Engineer: A tryptophan, with its broad indole ring, sits in a helix at our site on an antibiotic biosynthesis monooxygenase from Pseudomonadota.

The target sequence is: MLTLIAYLHAKPEKREALEQILRSLVEPTRLEPDCIDYHFHRSVDDPNLFMFYENWRSRESLDQHLAMPHLANFWEHRLDYLESDVDLQFFEMQSALPVSA

The starting antibody Fv is: VH: DVQLQESGPSLVKPSQTLSLTCSVTGDSITRTIWSWIRKFPGNRLEYMGYVDPNGYTRYNPSLKSRISITRDTSKNQYYLDLNSVTTEDTATYYCANLIKGYWGQGTLVTVSA VL: DIVLTQSPATLSVTPGNSVSLSCRASQSVYTELHWYQQKSHESPRLLIKYASERASGIPSRFRGRGRGTRFRLSINSVETEDFGMYFCQQNFFGRFTFGGGTKLEIK

Structure prediction before any mutation:
Amino acid sequence: MLTLIAYLHAKPEKREALEQILRSLVEPTRLEPDCIDYHFHRSVDDPNLFMFYENWRSRESLDQHLAMPHLANFWEHRLDYLESDVDLQFFEMQSALPVSA
Amino acid sequence: DVQLQESGPSLVKPSQTLSLTCSVTGDSITRTIWSWIRKFPGNRLEYMGYVDPNGYTRYNPSLKSRISITRDTSKNQYYLDLNSVTTEDTATYYCANLIKGYWGQGTLVTVSA
Amino acid sequence: DIVLTQSPATLSVTPGNSVSLSCRASQSVYTELHWYQQKSHESPRLLIKYASERASGIPSRFRGRGRGTRFRLSINSVETEDFGMYFCQQNFFGRFTFGGGTKLEIK
């Protein structure tokens, strides 16, 4: 299981367009069989800062996801929307998953 | 076990289209990304392109005007067409799944008059 | 595209000695960097995935490390079956590229 945290900092004049694009990734991504969690966030303090919190079954499944059209097309044009490039941080969960009640 | 096998002509004349078939057994070509790669006589590898589970293709920009990758899901095969070949297209051509690390045996294609 | 530059182009070694091969990416690929071995008349064989994970069946003398733009493959106590070509490969966001290769040959 692999966790990805992605930070995206929008150009102020592109923020609404970026948010629409990023929100559109959520439903197609959640339909991928190996997607465990896919959550889109906006910063409470900086309206131009967005974040994805993601959990994937394996590095291979994340690798395949990142090559899919809904991501790869955005990725090629991402700098049109961003003040700085995407910050990707990868983690392995060290605590156990919660036991269901 | 997953196996990939390239097939097609070993000799193609300049200006013609190079056409290859990859036959896949042991896995479905509709589940993951399936690629074409070539190795030139100097041992240089070049990634050519892929087809994804939805039939979307993505190509190496240096080949974009000449390359086509298609598939036939009922036969579990995918194909390479490279148009307008020259002697510089002489290479060993591989089909592969680079996500899972599977490769075919490779087929040498010579472009010569 | 992300360019992978491998060095050295050729590395001569006496069996039993250790070597280290270098791969540099033109931009960060995080840990999305893989190593392949290709012997004469064979297809490439995956050695290391995701910078440091040995593929199934790969001996422990092969070790990978690195992140971002700088990666290394180490082979401790080179054996005669280790001679051949070594390639690094990346596929960050669906843009697959290979390095130019390092030839490991007997001294």
């Amino acid at each position: 299981m692999l966790t990805l945290i992605a930070y995206l900092h929008a150009k102020p004049e592109k923020r609404e367009a970026l948010e629409q694009i990023l929100r559109s990734l959520v439903e197609p991504t959640r339909l991928e069989p190996d997607c465990i969690d896919y959550h889109f966030h906006r910063s409470v303090d900086d309206p131009n800062l967005f974040m994805f919190y993601e959990n994937w079954r394996s590095r291979e499944s994340l690798d395949q996801h990142l090559a899919m059209p809904h991501l790869a097309n955005f990725w090629e044009h991402r700098l049109d929307y961003l003040e700085s490039d995407v910050d990707l941080q990868f983690f392995e969960m060290q605590s156990a998953l919660p036991v269901s009640a | 076990d997953v196996q990939l096998q390239e097939s097609g002509p070993s000799l193609v004349k300049p200006s013609q289209t190079l056409s290859l078939t990859c036959s896949v057994t042991g896995d479905s070509i509709t589940r993951t990304i399936w690629s074409w790669i070539r190795k030139f006589p100097g041992n240089r590898l070049e990634y050519m392109g892929y087809v994804d589970p939805n039939g979307y293709t993505r190509y190496n920009p240096s080949l974009k005007s000449r390359i086509s990758i298609t598939r036939d899901t009922s036969k579990n095969q995918y194909y390479l067409d490279l148009n307008s070949v020259t002697t510089e297209d002489t290479a060993t051509y591989y089909c592969a799944n680079l996500i899972k690390g599977y490769w075919g045996q490779g087929t040498l294609v010579t472009v010569s008059a | 595209d992300i360019v992978l530059t491998q060095s050295p182009a050729t590395l001569s070694v006496t069996p039993g000695n250790s070597v280290s091969l270098s791969c540099r990416a033109s931009q960060s690929v995080y840990t999305e960097l893989h190593w392949y071995q290709q012997k004469s008349h064979e297809s490439p064989r995956l050695l290391i995935k995701y910078a440091s994970e040995r593929a199934s069946g790969i001996p422990s003398r092969f070790r990978g490390r690195g992140r971002g733009t700088r990666f290394r493959l180490s082979i401790n106590s080179v054996e005669t079956e280790d001679f051949g070509m070594y390639f690094c490969q990346q596929n960050f966001f669906g843009r697959f590229t290979f390095g130019g290769g390092t030839k490991l040959e007997i001294k």

Analyst: That is Trp75, at a mostly helical site with both hydrophobic and charged residues. Antibody residues carry HC or LC for heavy or light chain, numbered sequentially along each; unprefixed residues are the target's. All structures and binding effects here are computed, not measured.

Engineer: Each round is compared with the best design so far, the incumbent. What do HC p.Arg31Leu and LC p.Phe93Trp do?

Analyst: The pair underperforms in silico and is dropped. HC Arg31 makes a backbone hydrogen bond to Gln64, and LC Phe93 in CDR-L3 rests against Leu66, Trp75 and Leu88. The variant has no reliable pose; the larger ring might crowd that patch, but either substitution could be responsible.

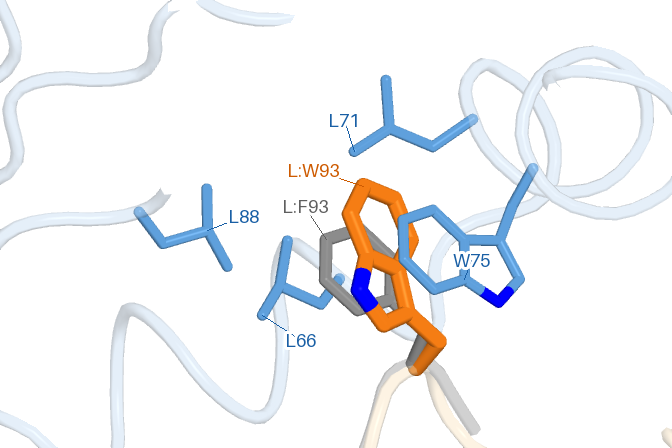
LC p.Phe93Trp near Leu66, Leu71, Trp75 and Leu88, with the old side chain gray, the new one orange and target residues blue. Throughout, dashed lines are the polar contacts of just the one model drawn; the discussion ignores those that don't recur across predictions.

Engineer: And HC p.Thr32Ser?

Analyst: Predicted affinity is higher, making this the incumbent. In CDR-H1, threonine only leans on Gln64, whereas serine hydrogen-bonds to it, and HC Ile99 now reaches Gln64 too. Shedding the methyl group may allow a closer fit.

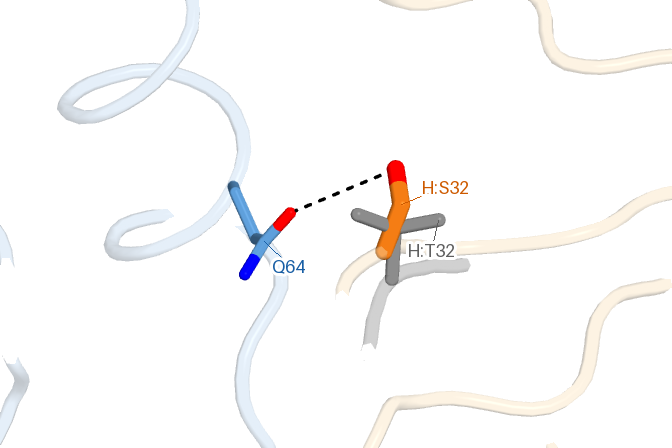
HC p.Thr32Ser beside the target's Gln64.

Engineer: How about LC p.Tyr30Trp with LC p.Tyr50Arg?

Analyst: They are strongly disfavored by the calculation. LC Tyr30 lies against Leu88 and Phe90 and hydrogen-bonds to the Val86 and Leu88 backbone. LC Tyr50 lies along Arg59, Glu60 and Asp63, hydrogen-bonding to the latter two. The variant's placement is uncertain, but losing rings that combine packing with a hydroxyl plausibly hurts. Both tyrosines stay.

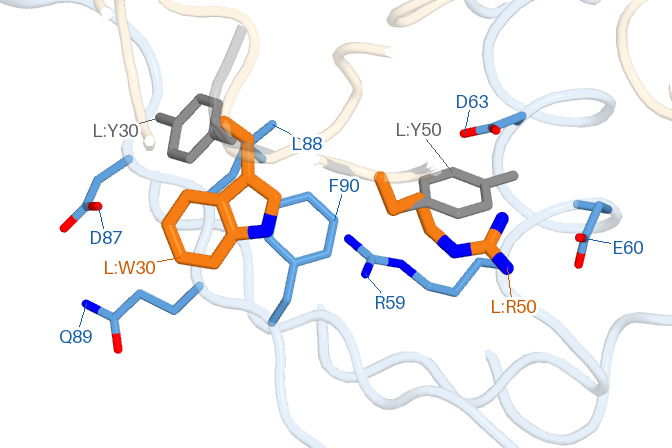
LC p.Tyr30Trp and LC p.Tyr50Arg, overlaid on the earlier pose, near Arg59, Glu60, Asp63, Leu88 and Phe90.

Engineer: What about LC p.Phe92Ile and LC p.Phe93Val?

Analyst: That is a far poorer predicted binder, so the incumbent stands. Both phenylalanines contact Trp75 and Leu88, and LC Phe93 also reaches Leu66. No dependable pose emerges. Shorter, beta-branched side chains may cover this hydrophobic surface badly, though their effects cannot be separated.

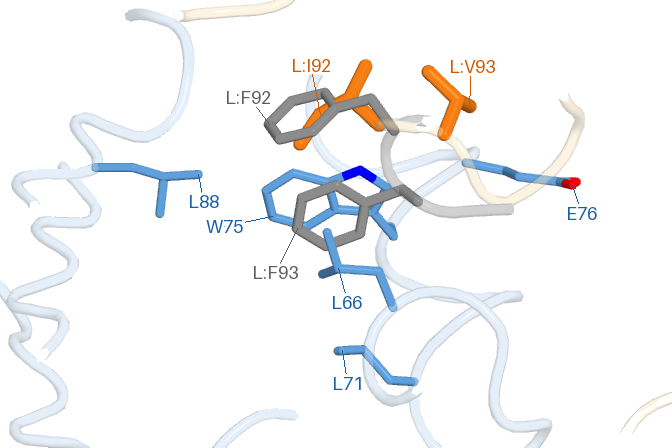
LC p.Phe92Ile and LC p.Phe93Val near Leu66, Leu71, Trp75 and Leu88.

Engineer: And LC p.Phe93Glu alone?

Analyst: Predicted affinity is much lower, and it is rejected. The new contacts are unresolved, but a carboxylate is presumably costly to bury against Leu66, Trp75 and Leu88, where the nonpolar ring sits.

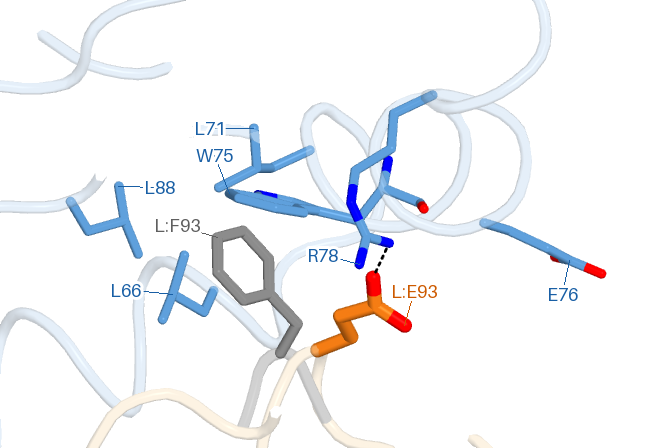
LC p.Phe93Glu near Leu66, Leu71, Trp75 and Leu88.

Engineer: What comes of HC p.Tyr56Leu with LC p.Phe92Met?

Analyst: They underperform in silico and are left behind. HC Tyr56 in CDR-H2 lies on Pro69, and LC Phe92 on Trp75 and Leu88. Aromatic faces pair well with proline, so that loss may matter, but without a trustworthy pose the cause stays open.

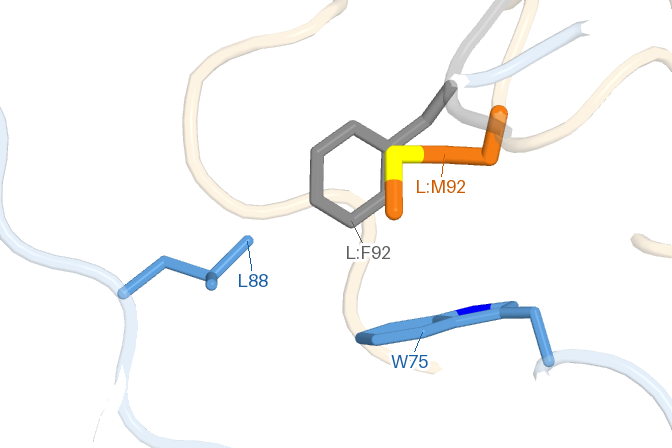
LC p.Phe92Met beside Trp75 and Leu88.

Engineer: How do HC p.Arg31Ser and HC p.Asn54Lys fare?

Analyst: The calculation favors them, and both carry forward. HC residue 31 goes from a backbone hydrogen bond with Gln64 to merely grazing it. HC Asn54 has no stable partner, and the lysine only brushes Pro28. HC Ile99 also leaves Gln64, so the contacts do not explain the gain.

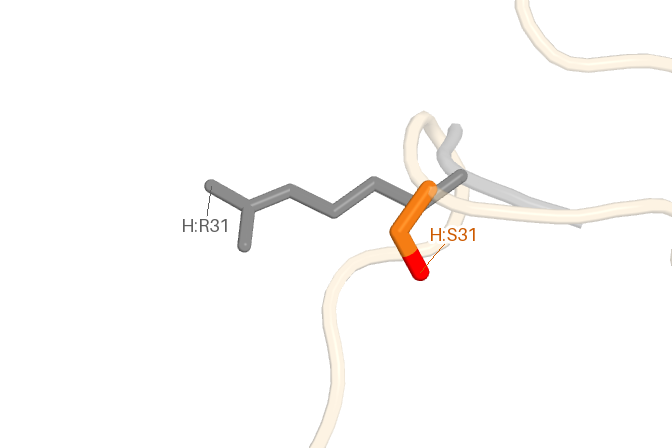
HC p.Arg31Ser, with no target residue near enough to draw.

Engineer: And LC p.Phe92Leu?

Analyst: It outperforms the incumbent in silico and replaces it. Leucine keeps the Trp75 contact but gives up Leu88. LC Tyr30 gains Trp75 and loses Phe90, while LC Tyr50 stops packing against Glu60. The smaller hydrophobic side chain may make room for LC Tyr30 at the indole.

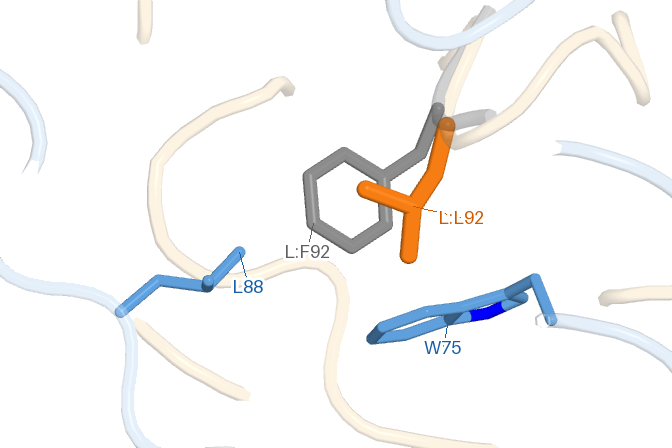
LC p.Phe92Leu next to Trp75 and Leu88.

Engineer: What happens with HC p.Ile99Pro and LC p.Gln27Lys?

Analyst: Predicted affinity falls sharply, so neither is kept. HC Ile99 in CDR-H3 touches Glu60 and Asp63; proline retains only Glu60. LC residue 27 loses a marginal contact with Arg78. Proline may distort the loop, or lysine may be repelled by that arginine.

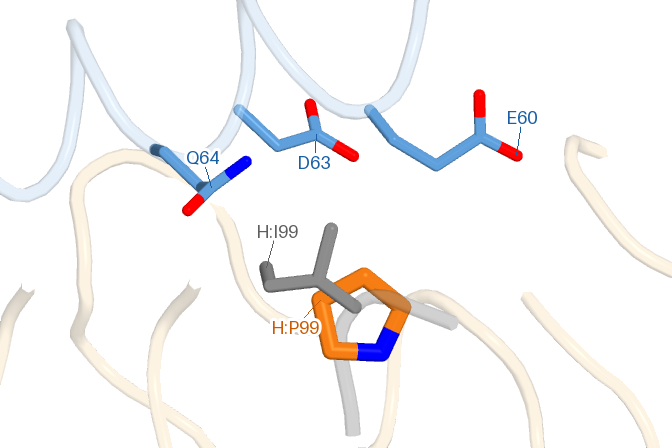
HC p.Ile99Pro near Glu60, Asp63 and Gln64.

Engineer: And HC p.Lys100Ser with LC p.Glu32Gln?

Analyst: This is a better predicted binder and becomes the incumbent. LC Glu32 in CDR-L1 forms a salt bridge with Arg59 but sits close to the like-charged Asp63. Neutral glutamine hydrogen-bonds to both, and LC Asn91 picks up a hydrogen bond to Asp63. Relief of repulsion is a likely reason, although HC residue 100, with no lasting target contact in either form, could contribute indirectly.

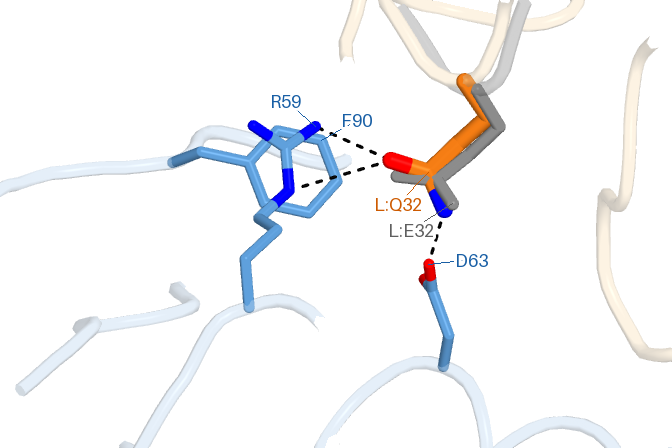
LC p.Glu32Gln near Arg59, Asp63 and Phe90.

Engineer: What about LC p.Tyr30Ser and LC p.Tyr50Glu?

Analyst: They underperform badly in silico and are discarded. LC Tyr30 covers Trp75 and Leu88 and bonds to the Val86 backbone; LC Tyr50 rests on Arg59 and bonds to Asp63. The variant cannot be placed with confidence. Serine probably lacks the reach, and glutamate would bring negative charge toward Asp63.

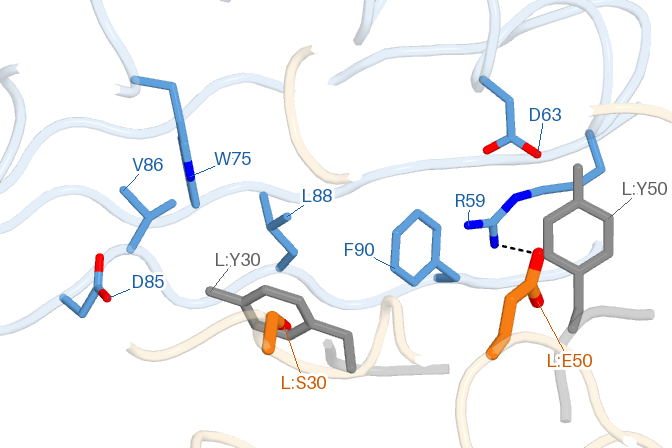
LC p.Tyr30Ser and LC p.Tyr50Glu near Arg59, Asp63, Trp75, Val86 and Leu88.

Engineer: How do LC p.Thr31Asn and LC p.Phe93Met compare?

Analyst: Predicted affinity is lower, and the incumbent holds. Asparagine preserves threonine's hydrogen bond to Arg59 and adds contact with Phe90, while LC Tyr30 gains Asp87. Methionine keeps Leu66, Leu71 and Trp75 but misses Leu88. A flexible chain may fill this patch less well than a ring, though the pairing leaves that unproven.

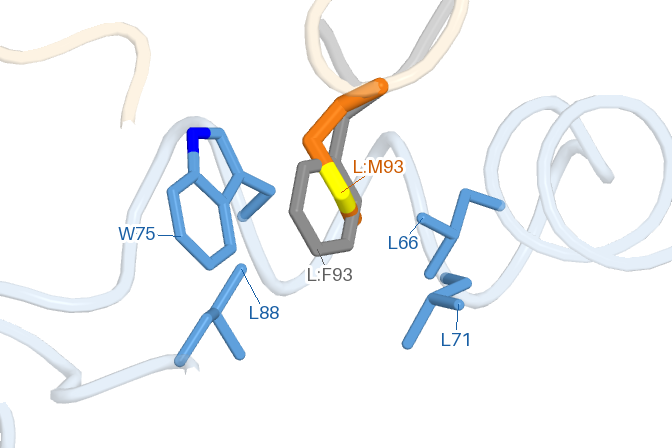
LC p.Phe93Met among Leu66, Leu71, Trp75 and Leu88.

Engineer: And HC p.Ser32Ala?

Analyst: Predicted affinity is essentially unchanged, so serine stays. The hydrogen bond to Gln64 goes, as does that from LC Asn91 to Asp63. Possibly in compensation, HC Ile99 meets Gln64, LC Tyr30 packs against Val86, and LC Gln27 bonds to Arg78. Small size may matter more here than the hydroxyl.

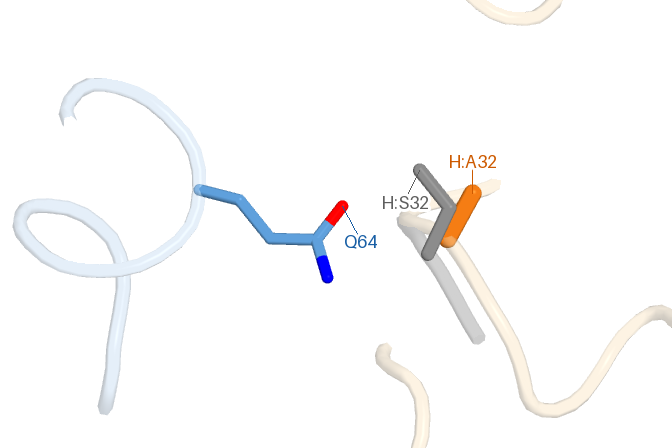
HC p.Ser32Ala beside Gln64.

Engineer: What do HC p.Ile99Thr and LC p.Gln32Thr give?

Analyst: The pair is favored by the calculation, giving a new incumbent. HC Thr99 keeps Glu60 and LC Thr32 still bonds to Arg59, but both let go of Asp63. The hydrogen bonds from HC Ser32 and LC Asn91 also disappear. Meanwhile HC Pro53 settles against Gln64, HC Lys54 against Met68, and LC Tyr50 against Glu60. Together, the smaller side chains may let neighboring loops seat better.

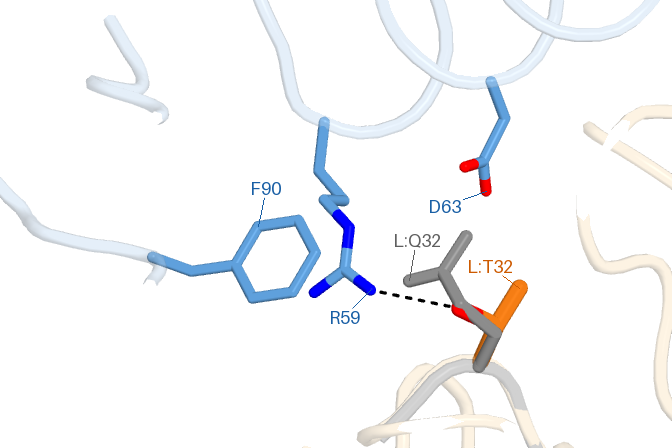
LC p.Gln32Thr near Arg59, Asp63 and Phe90.

Engineer: And LC p.Thr32His?

Analyst: It is a much poorer predicted binder, so threonine remains. Histidine trades the Arg59 hydrogen bond for one to Asp63 and touches Phe90. HC Pro53 loses Gln64 and LC Tyr50 loses Glu60, suggesting that the bulky, rigid ring disturbs the wider fit.

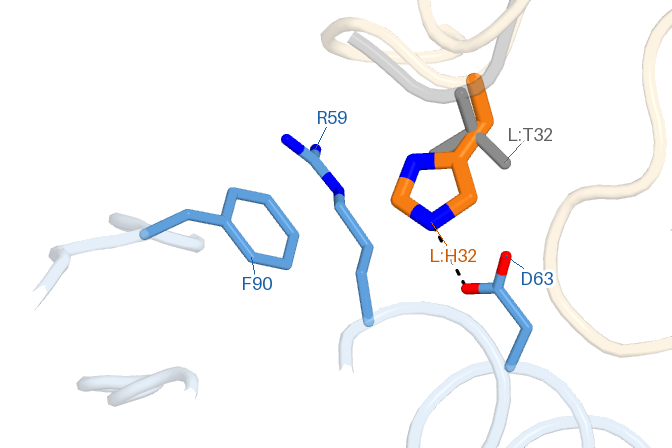
LC p.Thr32His near Arg59, Asp63 and Phe90.

Engineer: What about LC p.Tyr50Phe with LC p.Leu92Asn?

Analyst: The calculation heavily disfavors them, and neither carries forward. Phenylalanine still lies along Arg59, Glu60 and Asp63 but cannot hydrogen-bond to Asp63. Asparagine swaps hydrophobic contact with Trp75 for a hydrogen bond. HC Pro53 and HC Lys54 lose their partners too. Either the missing hydroxyl or the added polarity could be costly.

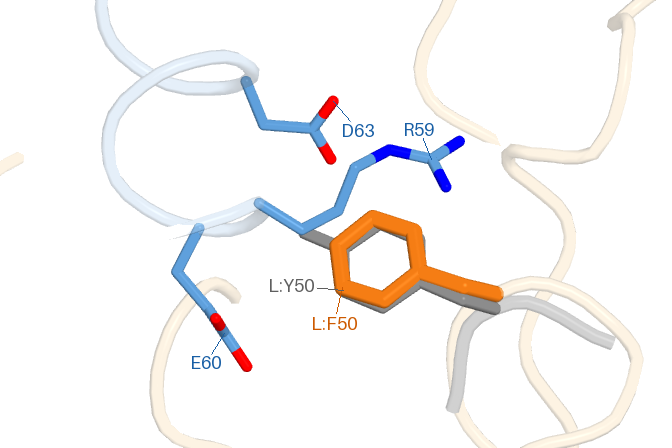
LC p.Tyr50Phe beside Arg59, Glu60 and Asp63.

Engineer: And HC p.Tyr56Phe?

Analyst: It performs about the same in silico, and tyrosine is retained. Either ring rests on Pro69, so this hydroxyl appears dispensable.

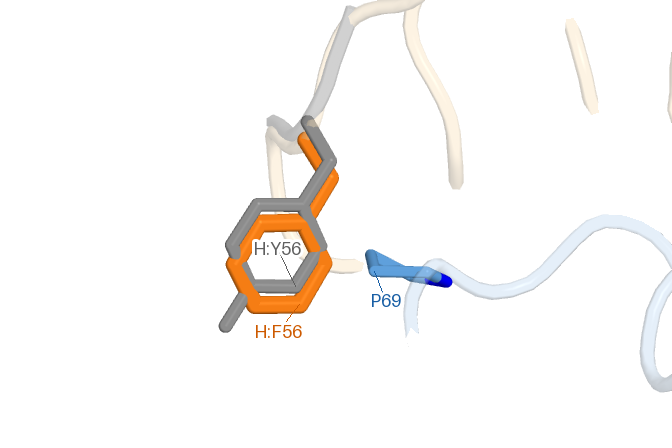
HC p.Tyr56Phe beside Pro69.

Engineer: Which design is best overall?

Analyst: The incumbent from round fourteen, a far better predicted binder than the start, with a confidently modelled interface. It carries HC p.Arg31Ser, HC p.Thr32Ser, HC p.Asn54Lys, HC p.Ile99Thr, HC p.Lys100Ser, LC p.Glu32Thr and LC p.Phe92Leu.

Its sequence is: VH: DVQLQESGPSLVKPSQTLSLTCSVTGDSITSSIWSWIRKFPGNRLEYMGYVDPKGYTRYNPSLKSRISITRDTSKNQYYLDLNSVTTEDTATYYCANLTSGYWGQGTLVTVSA VL: DIVLTQSPATLSVTPGNSVSLSCRASQSVYTTLHWYQQKSHESPRLLIKYASERASGIPSRFRGRGRGTRFRLSINSVETEDFGMYFCQQNLFGRFTFGGGTKLEIK

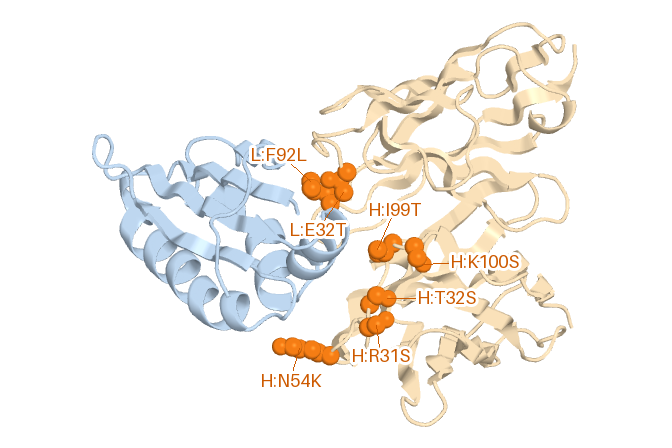
The final complex, with the target pale blue, the antibody pale orange and side chains that differ from the start as orange spheres.

Engineer: So what does this target want from a binder?

Analyst: The predictions favor hydrophobic cover around Trp75: phenylalanine at LC 93 against Leu66, Leu71, Trp75 and Leu88, leucine at LC 92, and tyrosine at LC 30, which also bonds to the Val86 backbone. At Arg59 and Asp63 they favor neutral hydrogen-bonding groups, with threonines at LC 31 and 32 and tyrosine at LC 50. Near Gln64, HC 32 does well with serine or alanine, while Pro69 accepts tyrosine or phenylalanine at HC 56, and HC Thr99 rests on Glu60.

The modelled interface also keeps salt bridges from LC Lys49 to Glu60 and from HC Arg58 and LC Arg95 to Glu76, plus a hydrogen bond from HC Tyr50 to the Ala67 backbone, although no round tests these.

The clearest things to avoid are a carboxylate at LC 93 and histidine at LC 32. On the weaker evidence of paired substitutions, the predictions also argue against an acid near Asp63, a polar residue at LC 92, proline at HC 99, and replacing LC Tyr30 or LC Tyr50.